Interviewer: The target is a bacterial mobilization protein, with this sequence: MAKITKSEIRAAKESKTELFIRLGIPRIEKVLKSLRILGNCSNRNNYEYTPEQIDKMSIKLLDSLDKTIQKFHQTKKEQESFEF

The starting minibinder is: DDKEEEDERERRRLRRAIRIARKLLRIYIRVRKLPDKILKKLLFAIVKVLIKFARRRFKFSYKKIKNKHVKKSIKKLIKKLKYLDKRVDKEIKS

Designer: The structures and binding outcomes discussed here are all computed, not measured.

Interviewer: The first mutant changes the binder's isoleucine 20 to glutamine and valine 31 to isoleucine, both in helix 1. Ile20 lies against the target's Asp55, Ser58, Ile59 and Leu62, and Val31 against its Ile69. What happens?

Designer: Computed binding goes down, so the starting design remains the parent sequence. Ile31 still meets Ile69. Gln20 hydrogen-bonds to Asp55 and stays against Ile59 and Leu62, but a polar amide probably suits those greasy neighbours less well.

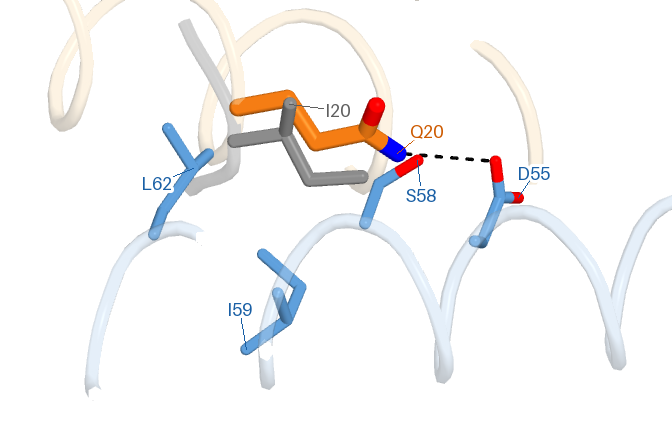
Isoleucine 20 to glutamine near the target's Asp55, Ser58, Ile59 and Leu62, with the old side chain gray, the new one orange and target residues blue. The close-ups each come from a single predicted structure, whose polar contacts are dashed; the description keeps to bonds found in a majority of the models.

Interviewer: What about arginine 26 to serine with leucine 50 to phenylalanine? Arg26, in helix 1, forms a salt bridge with the target's Asp66. Leu50, in helix 2, touches its Leu35, Leu61 and Leu62.

Designer: This is a poorer predicted binder, and the parent stays. Ser26 makes no lasting contact, although the binder's Lys23 now pairs with Asp66. Phe50 additionally reaches the target's Leu65, while the binder's Val49 loses Leu35. Either the missing charge or the bulkier ring could be responsible.

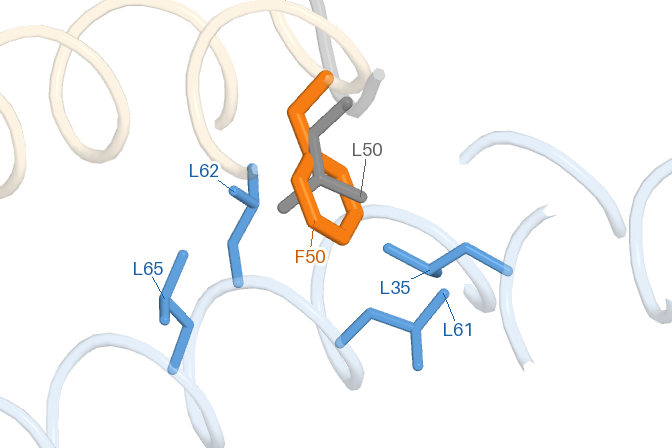
Leucine 50 to phenylalanine among the target's Leu35, Leu61, Leu62 and Leu65.

Interviewer: Next come isoleucine 20 to glutamate and lysine 23 to glutamine. Both old residues touch the target's Leu62, and Lys23 also pairs with its Asp63.

Designer: Computed binding falls sharply, and neither change is kept. Glu20 holds on to Leu62 alone, and Gln23 trades the salt bridge for hydrogen bonds to the target's Asp63 and Asp66. Adding a negative charge and removing a positive one probably both work against this acidic surface.

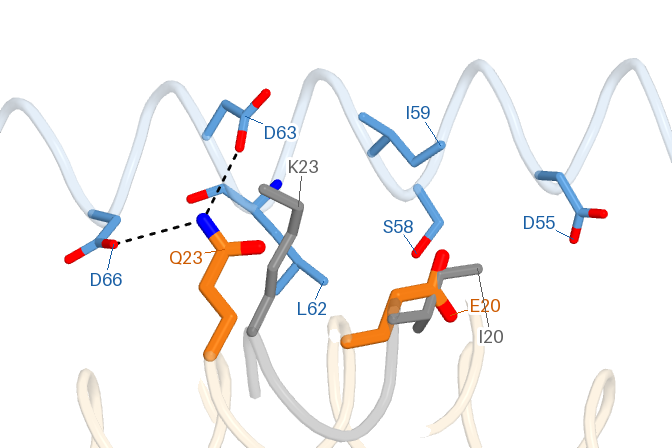
Isoleucine 20 to glutamate and lysine 23 to glutamine, facing the target's Asp55, Ser58, Ile59, Leu62, Asp63 and Asp66.

Interviewer: In helix 2, take arginine 57 to histidine and phenylalanine 60 to tyrosine. Arg57 touches the target's Pro51 and Ile54 and forms a salt bridge with Asp55. Phe60 has no stable partner.

Designer: The pair is predicted to be helpful, and this mutant becomes the parent sequence. His57 keeps Pro51 and Ile54 and hydrogen-bonds to Asp55, while Tyr60 settles against the target's Arg44. Aromatic rings sit well against arginine, so the gain may come from there, but the two changes can't be separated.

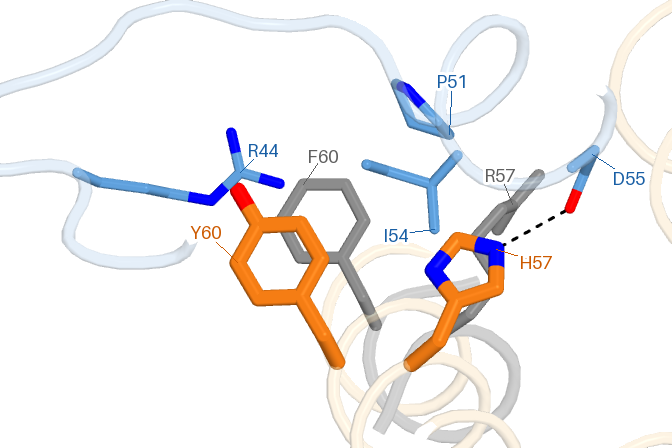
Arginine 57 to histidine and phenylalanine 60 to tyrosine, with the target's Arg44, Pro51, Ile54 and Asp55.

Interviewer: And isoleucine 46 to tyrosine with leucine 50 to phenylalanine? Ile46 nestles among the target's Ile28, Val31, Leu32 and Leu65, and Leu50 meets its Leu35 and Leu62.

Designer: That is expected to be a much weaker binder, so it is dropped. The prediction finds no reliable placement on the target, leaving no contacts to read. Two large rings may be more than this hydrophobic groove can hold.

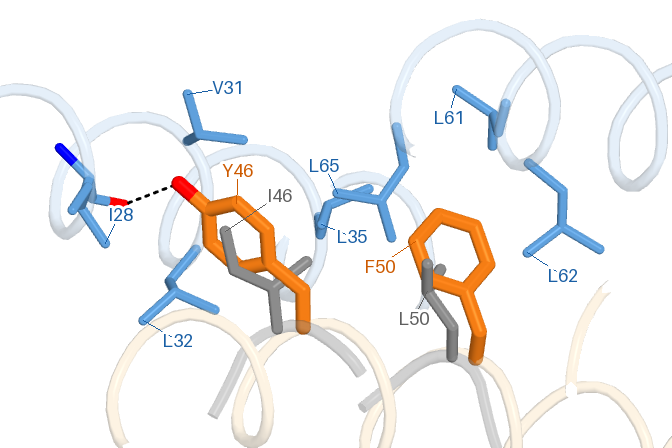
Isoleucine 46 to tyrosine and leucine 50 to phenylalanine, with the target's Ile28, Val31, Leu32, Leu35, Leu61, Leu62 and Leu65.

Interviewer: How does lysine 23 to methionine fare with leucine 42 to isoleucine? Lys23 has the target's Leu62 and Asp63 as partners, and Leu42, in helix 2, has its Ile25 and Ile28.

Designer: Predicted binding drops, and the parent is unchanged. Ile42 keeps the same neighbours. Met23 lies along the target's Ile59, Leu62 and Asp63 but cannot form a salt bridge. As with glutamine at this position, the lost charge is a plausible cause.

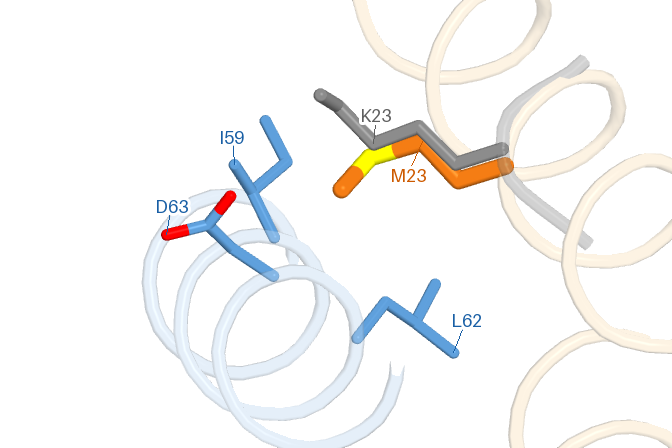
Lysine 23 to methionine beside the target's Ile59, Leu62 and Asp63.

Interviewer: Now arginine 26 to asparagine and phenylalanine 53 to leucine. Arg26 pairs with the target's Asp66, and Phe53, in helix 2, rests on its Leu35 and Gly39.

Designer: Together they are predicted to be harmful and are discarded. Asn26, like serine, finds no regular partner, and Leu53 only grazes Gly39. Both side chains seem too short to do their predecessors' jobs.

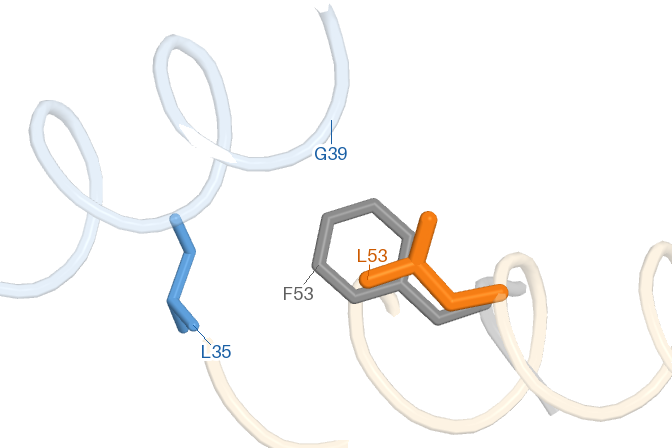
Phenylalanine 53 to leucine near the target's Leu35 and Gly39.

Interviewer: What of arginine 30 to phenylalanine with tyrosine 60 to asparagine? Arg30, in helix 1, forms a salt bridge with the target's Asp66, touches Gln70 and makes a backbone hydrogen bond with His73. Tyr60 leans on the target's Arg44.

Designer: This is a far poorer predicted binder, and the parent stands. Phe30 merely brushes the target, and its ring offers no hydrogen bonds to those polar residues. Asn60 lets go of Arg44, and the binder's Lys64 ends up near that arginine, where like charges may repel.

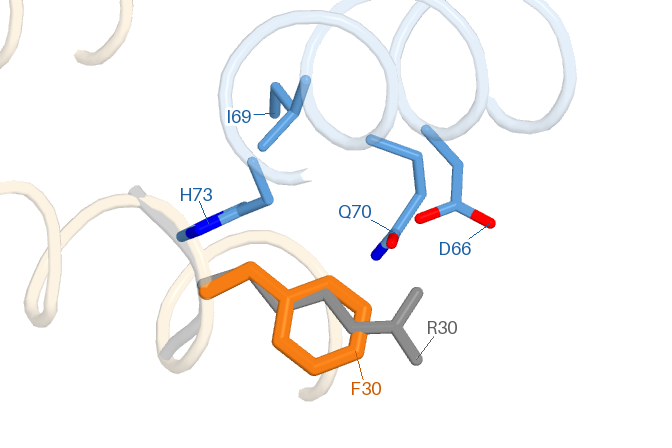
Arginine 30 to phenylalanine by the target's Asp66, Ile69, Gln70 and His73.

Interviewer: Consider isoleucine 38 to leucine and histidine 57 to phenylalanine, both in helix 2. Ile38 just reaches the target's Ile21. His57 touches its Pro51 and Ile54 and hydrogen-bonds to Asp55.

Designer: Computed binding goes down steeply, so both are rejected. No dependable bound arrangement emerges, which limits any explanation. Arginine and histidine can each give Asp55 a polar partner, and phenylalanine's inability to do so may matter.

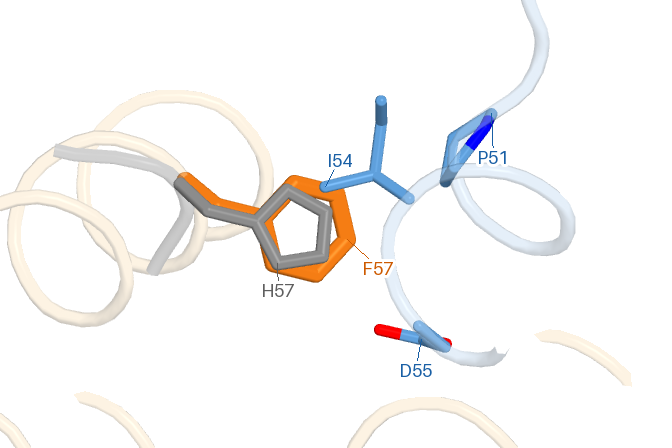
Histidine 57 to phenylalanine, overlaid on the parent's bound position, with the target's Pro51, Ile54 and Asp55.

Interviewer: In the same helix, there is leucine 42 to alanine with valine 49 to tyrosine. Leu42 touches the target's Ile25 and Ile28, and Val49 its Leu35.

Designer: This mutant is expected to be a stronger binder and takes over as the parent sequence. Ala42 retains only Ile28, but Tyr49 spreads across the target's Leu32, Leu35 and Arg36 and hydrogen-bonds to the backbone of Leu35. A broad ring with a polar tip looks well matched to that patch, though the alanine may also contribute.

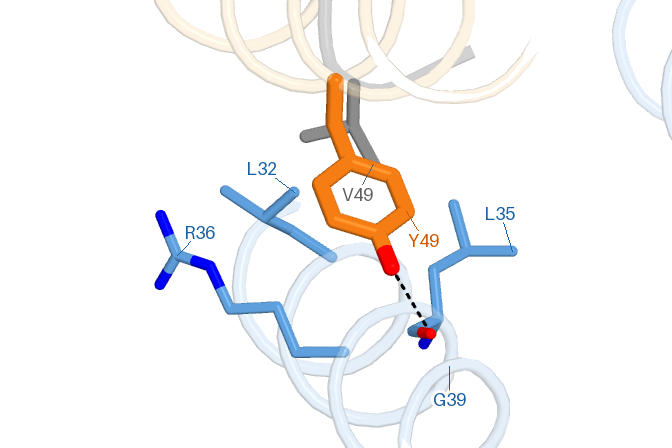
Valine 49 to tyrosine with the target's Leu32, Leu35, Arg36 and Gly39.

Interviewer: Suppose we change tyrosine 49 to valine, along with phenylalanine 53 to tryptophan. Tyr49 has the contacts you just described, and Phe53 now sits on the target's Ile54 and Met57.

Designer: Computed binding declines, so Tyr49 and Phe53 stay. Val49 reaches only Leu35, without the hydrogen bond, and Trp53 lies against the target's Leu38, Met57 and Leu61. The result fits a useful role for the tyrosine, but the tryptophan could also be a poor fit.

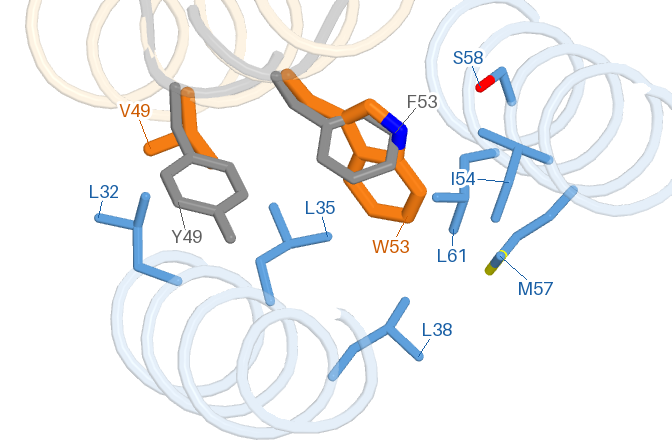
Phenylalanine 53 to tryptophan and tyrosine 49 to valine, amid the target's Leu32, Leu35, Leu38, Ile54, Met57, Ser58 and Leu61.

Interviewer: In helix 1, what about arginine 13 to glutamine and arginine 30 to histidine? Arg13 touches the target's Pro51, while Arg30 engages its Asp66, Gln70 and His73.

Designer: They are predicted to be harmless but bring no clear gain, so the parent remains. Gln13 only skims the target's Pro51 and Asp55. His30 hydrogen-bonds to Asp66 and Gln70 and keeps the backbone bond with His73. Those bonds, which a phenylalanine side chain cannot offer, may make up for the salt bridge.

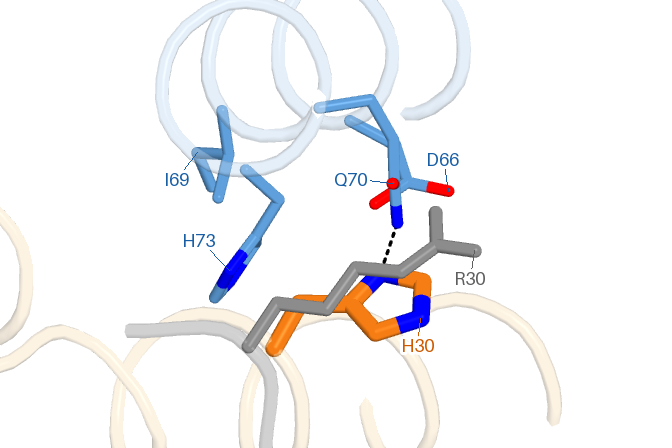
Arginine 30 to histidine with the target's Asp66, Ile69, Gln70 and His73.

Interviewer: Then isoleucine 27 to valine and leucine 39 to isoleucine. Ile27, in helix 1, touches the target's Leu62, Leu65 and Asp66. Leu39, in helix 2, touches its Phe20.

Designer: Computed binding holds about level, and neither is adopted. Val27 loses Leu62, whereas Ile39 adds the target's Ile21, Gly24, Ile25 and Ile28. The effects may cancel, or both sites may simply accept similar hydrophobic residues.

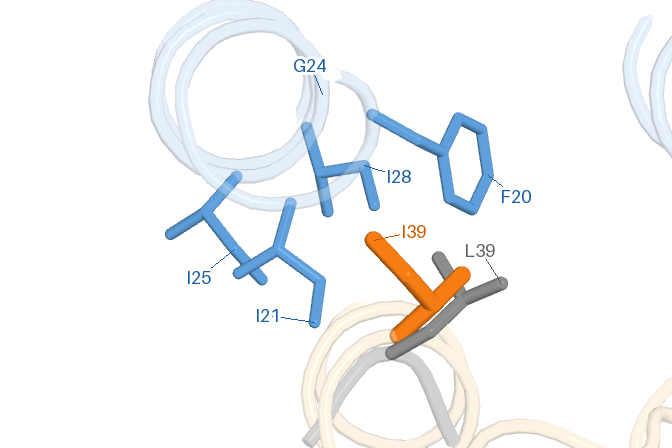
Leucine 39 to isoleucine beside the target's Phe20, Ile21, Gly24, Ile25 and Ile28.

Interviewer: What if arginine 30 to histidine comes with lysine 48 to leucine? Arg30 holds the target's Asp66, Gln70 and His73, and Lys48, in helix 2, has no consistent contact.

Designer: This is an about equally good predicted binder, so the parent carries on. His30 makes the same hydrogen bonds as before, and Leu48 doesn't engage the target either. That strengthens the case that histidine can stand in at position 30.

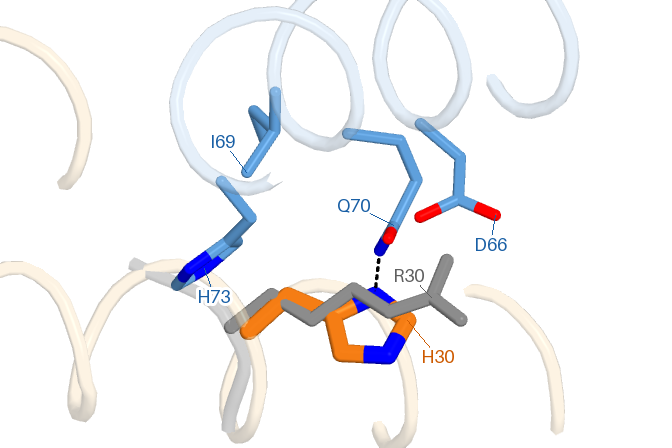
Arginine 30 to histidine facing the target's Asp66, Ile69, Gln70 and His73.

Interviewer: How about arginine 26 to lysine with tyrosine 49 to aspartate? Arg26 pairs with the target's Asp66, and Tyr49 covers its Leu32, Leu35 and Arg36.

Designer: The combination is predicted to be harmful and is set aside. Lys26 preserves the salt bridge, but Asp49 hardly reaches Leu32 and Arg36. That makes position 49 the likelier cause, since a short, charged side chain cannot cover leucines as a ring does.

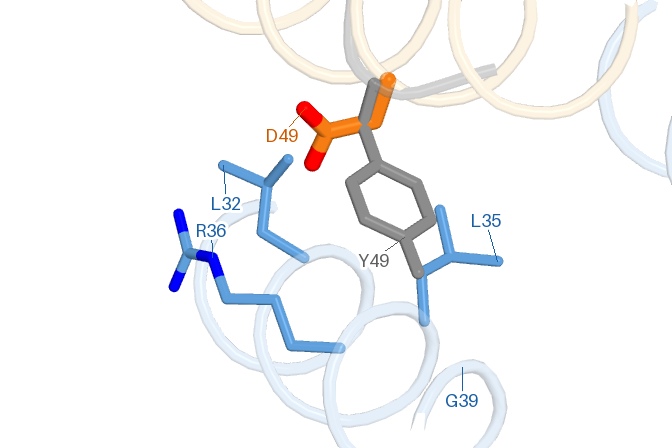
Tyrosine 49 to aspartate near the target's Leu32, Leu35, Arg36 and Gly39.

Interviewer: And phenylalanine 53 to isoleucine with tyrosine 60 to histidine? Phe53 rests on the target's Ile54 and Met57, and Tyr60 on its Arg44.

Designer: It is expected to be a weaker binder, so the parent is retained. Ile53 has no sustained contact, His60 scarcely meets Arg44, and the binder's Tyr49 loses its hydrogen bond. The smaller side chains probably leave this end of helix 2 less well seated.

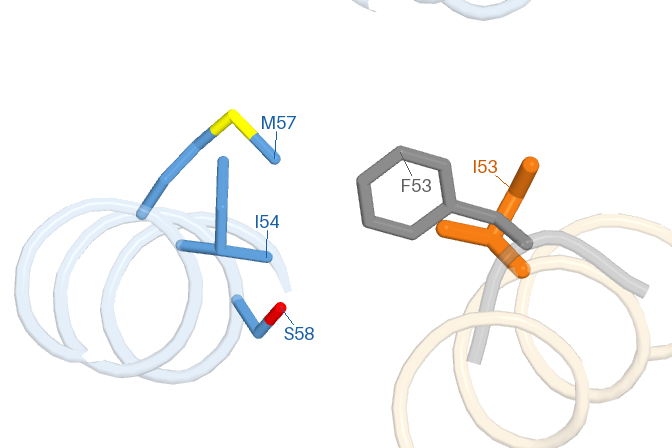
Phenylalanine 53 to isoleucine with the target's Ile54, Met57 and Ser58.

Interviewer: Which design comes out best overall?

Designer: The current parent, a far better predicted binder than the start, with a confidently modelled interface. It carries leucine 42 to alanine, valine 49 to tyrosine, arginine 57 to histidine and phenylalanine 60 to tyrosine.

Its sequence is: DDKEEEDERERRRLRRAIRIARKLLRIYIRVRKLPDKILKKALFAIVKYLIKFARRHFKYSYKKIKNKHVKKSIKKLIKKLKYLDKRVDKEIKS

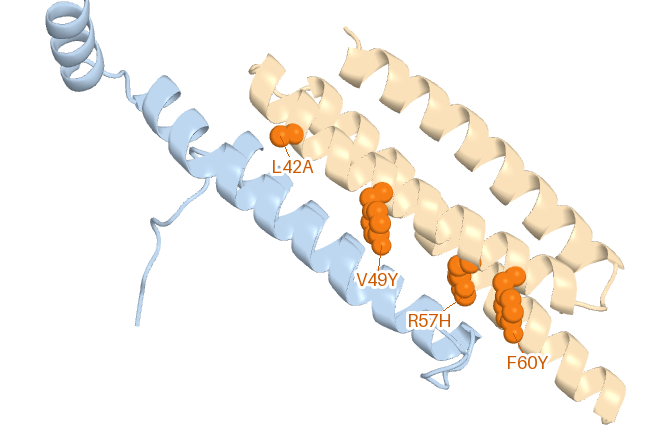
The final complex, with the target pale blue, the binder pale orange and side chains that differ from the start as orange spheres.

Interviewer: So what does this target want from a binder?

Designer: The changes came in pairs, so single-position lessons are inferences. In the binder's helix 1, the predictions favor hydrophobic residues at 20 and 27, around the target's Leu62. They favor positive charges at 23 and 26 for its Asp63 and Asp66, and arginine or histidine at 30.

In helix 2, they favor aliphatic residues at 39, 46 and 50 against the target's hydrophobic face, while alanine suffices at 42. Tyrosine suits 49, over the target's Leu35, and 60, against its Arg44. Phenylalanine is preferred at 53, and 57 appears to need a polar partner for the target's Asp55, such as histidine.

The predictions argue against polar or acidic residues at 20, neutral ones at 23 and 26, and phenylalanine at 30 or 57. They also disfavor large rings at 46 and 50 together, and smaller side chains at 49, 53 and 60.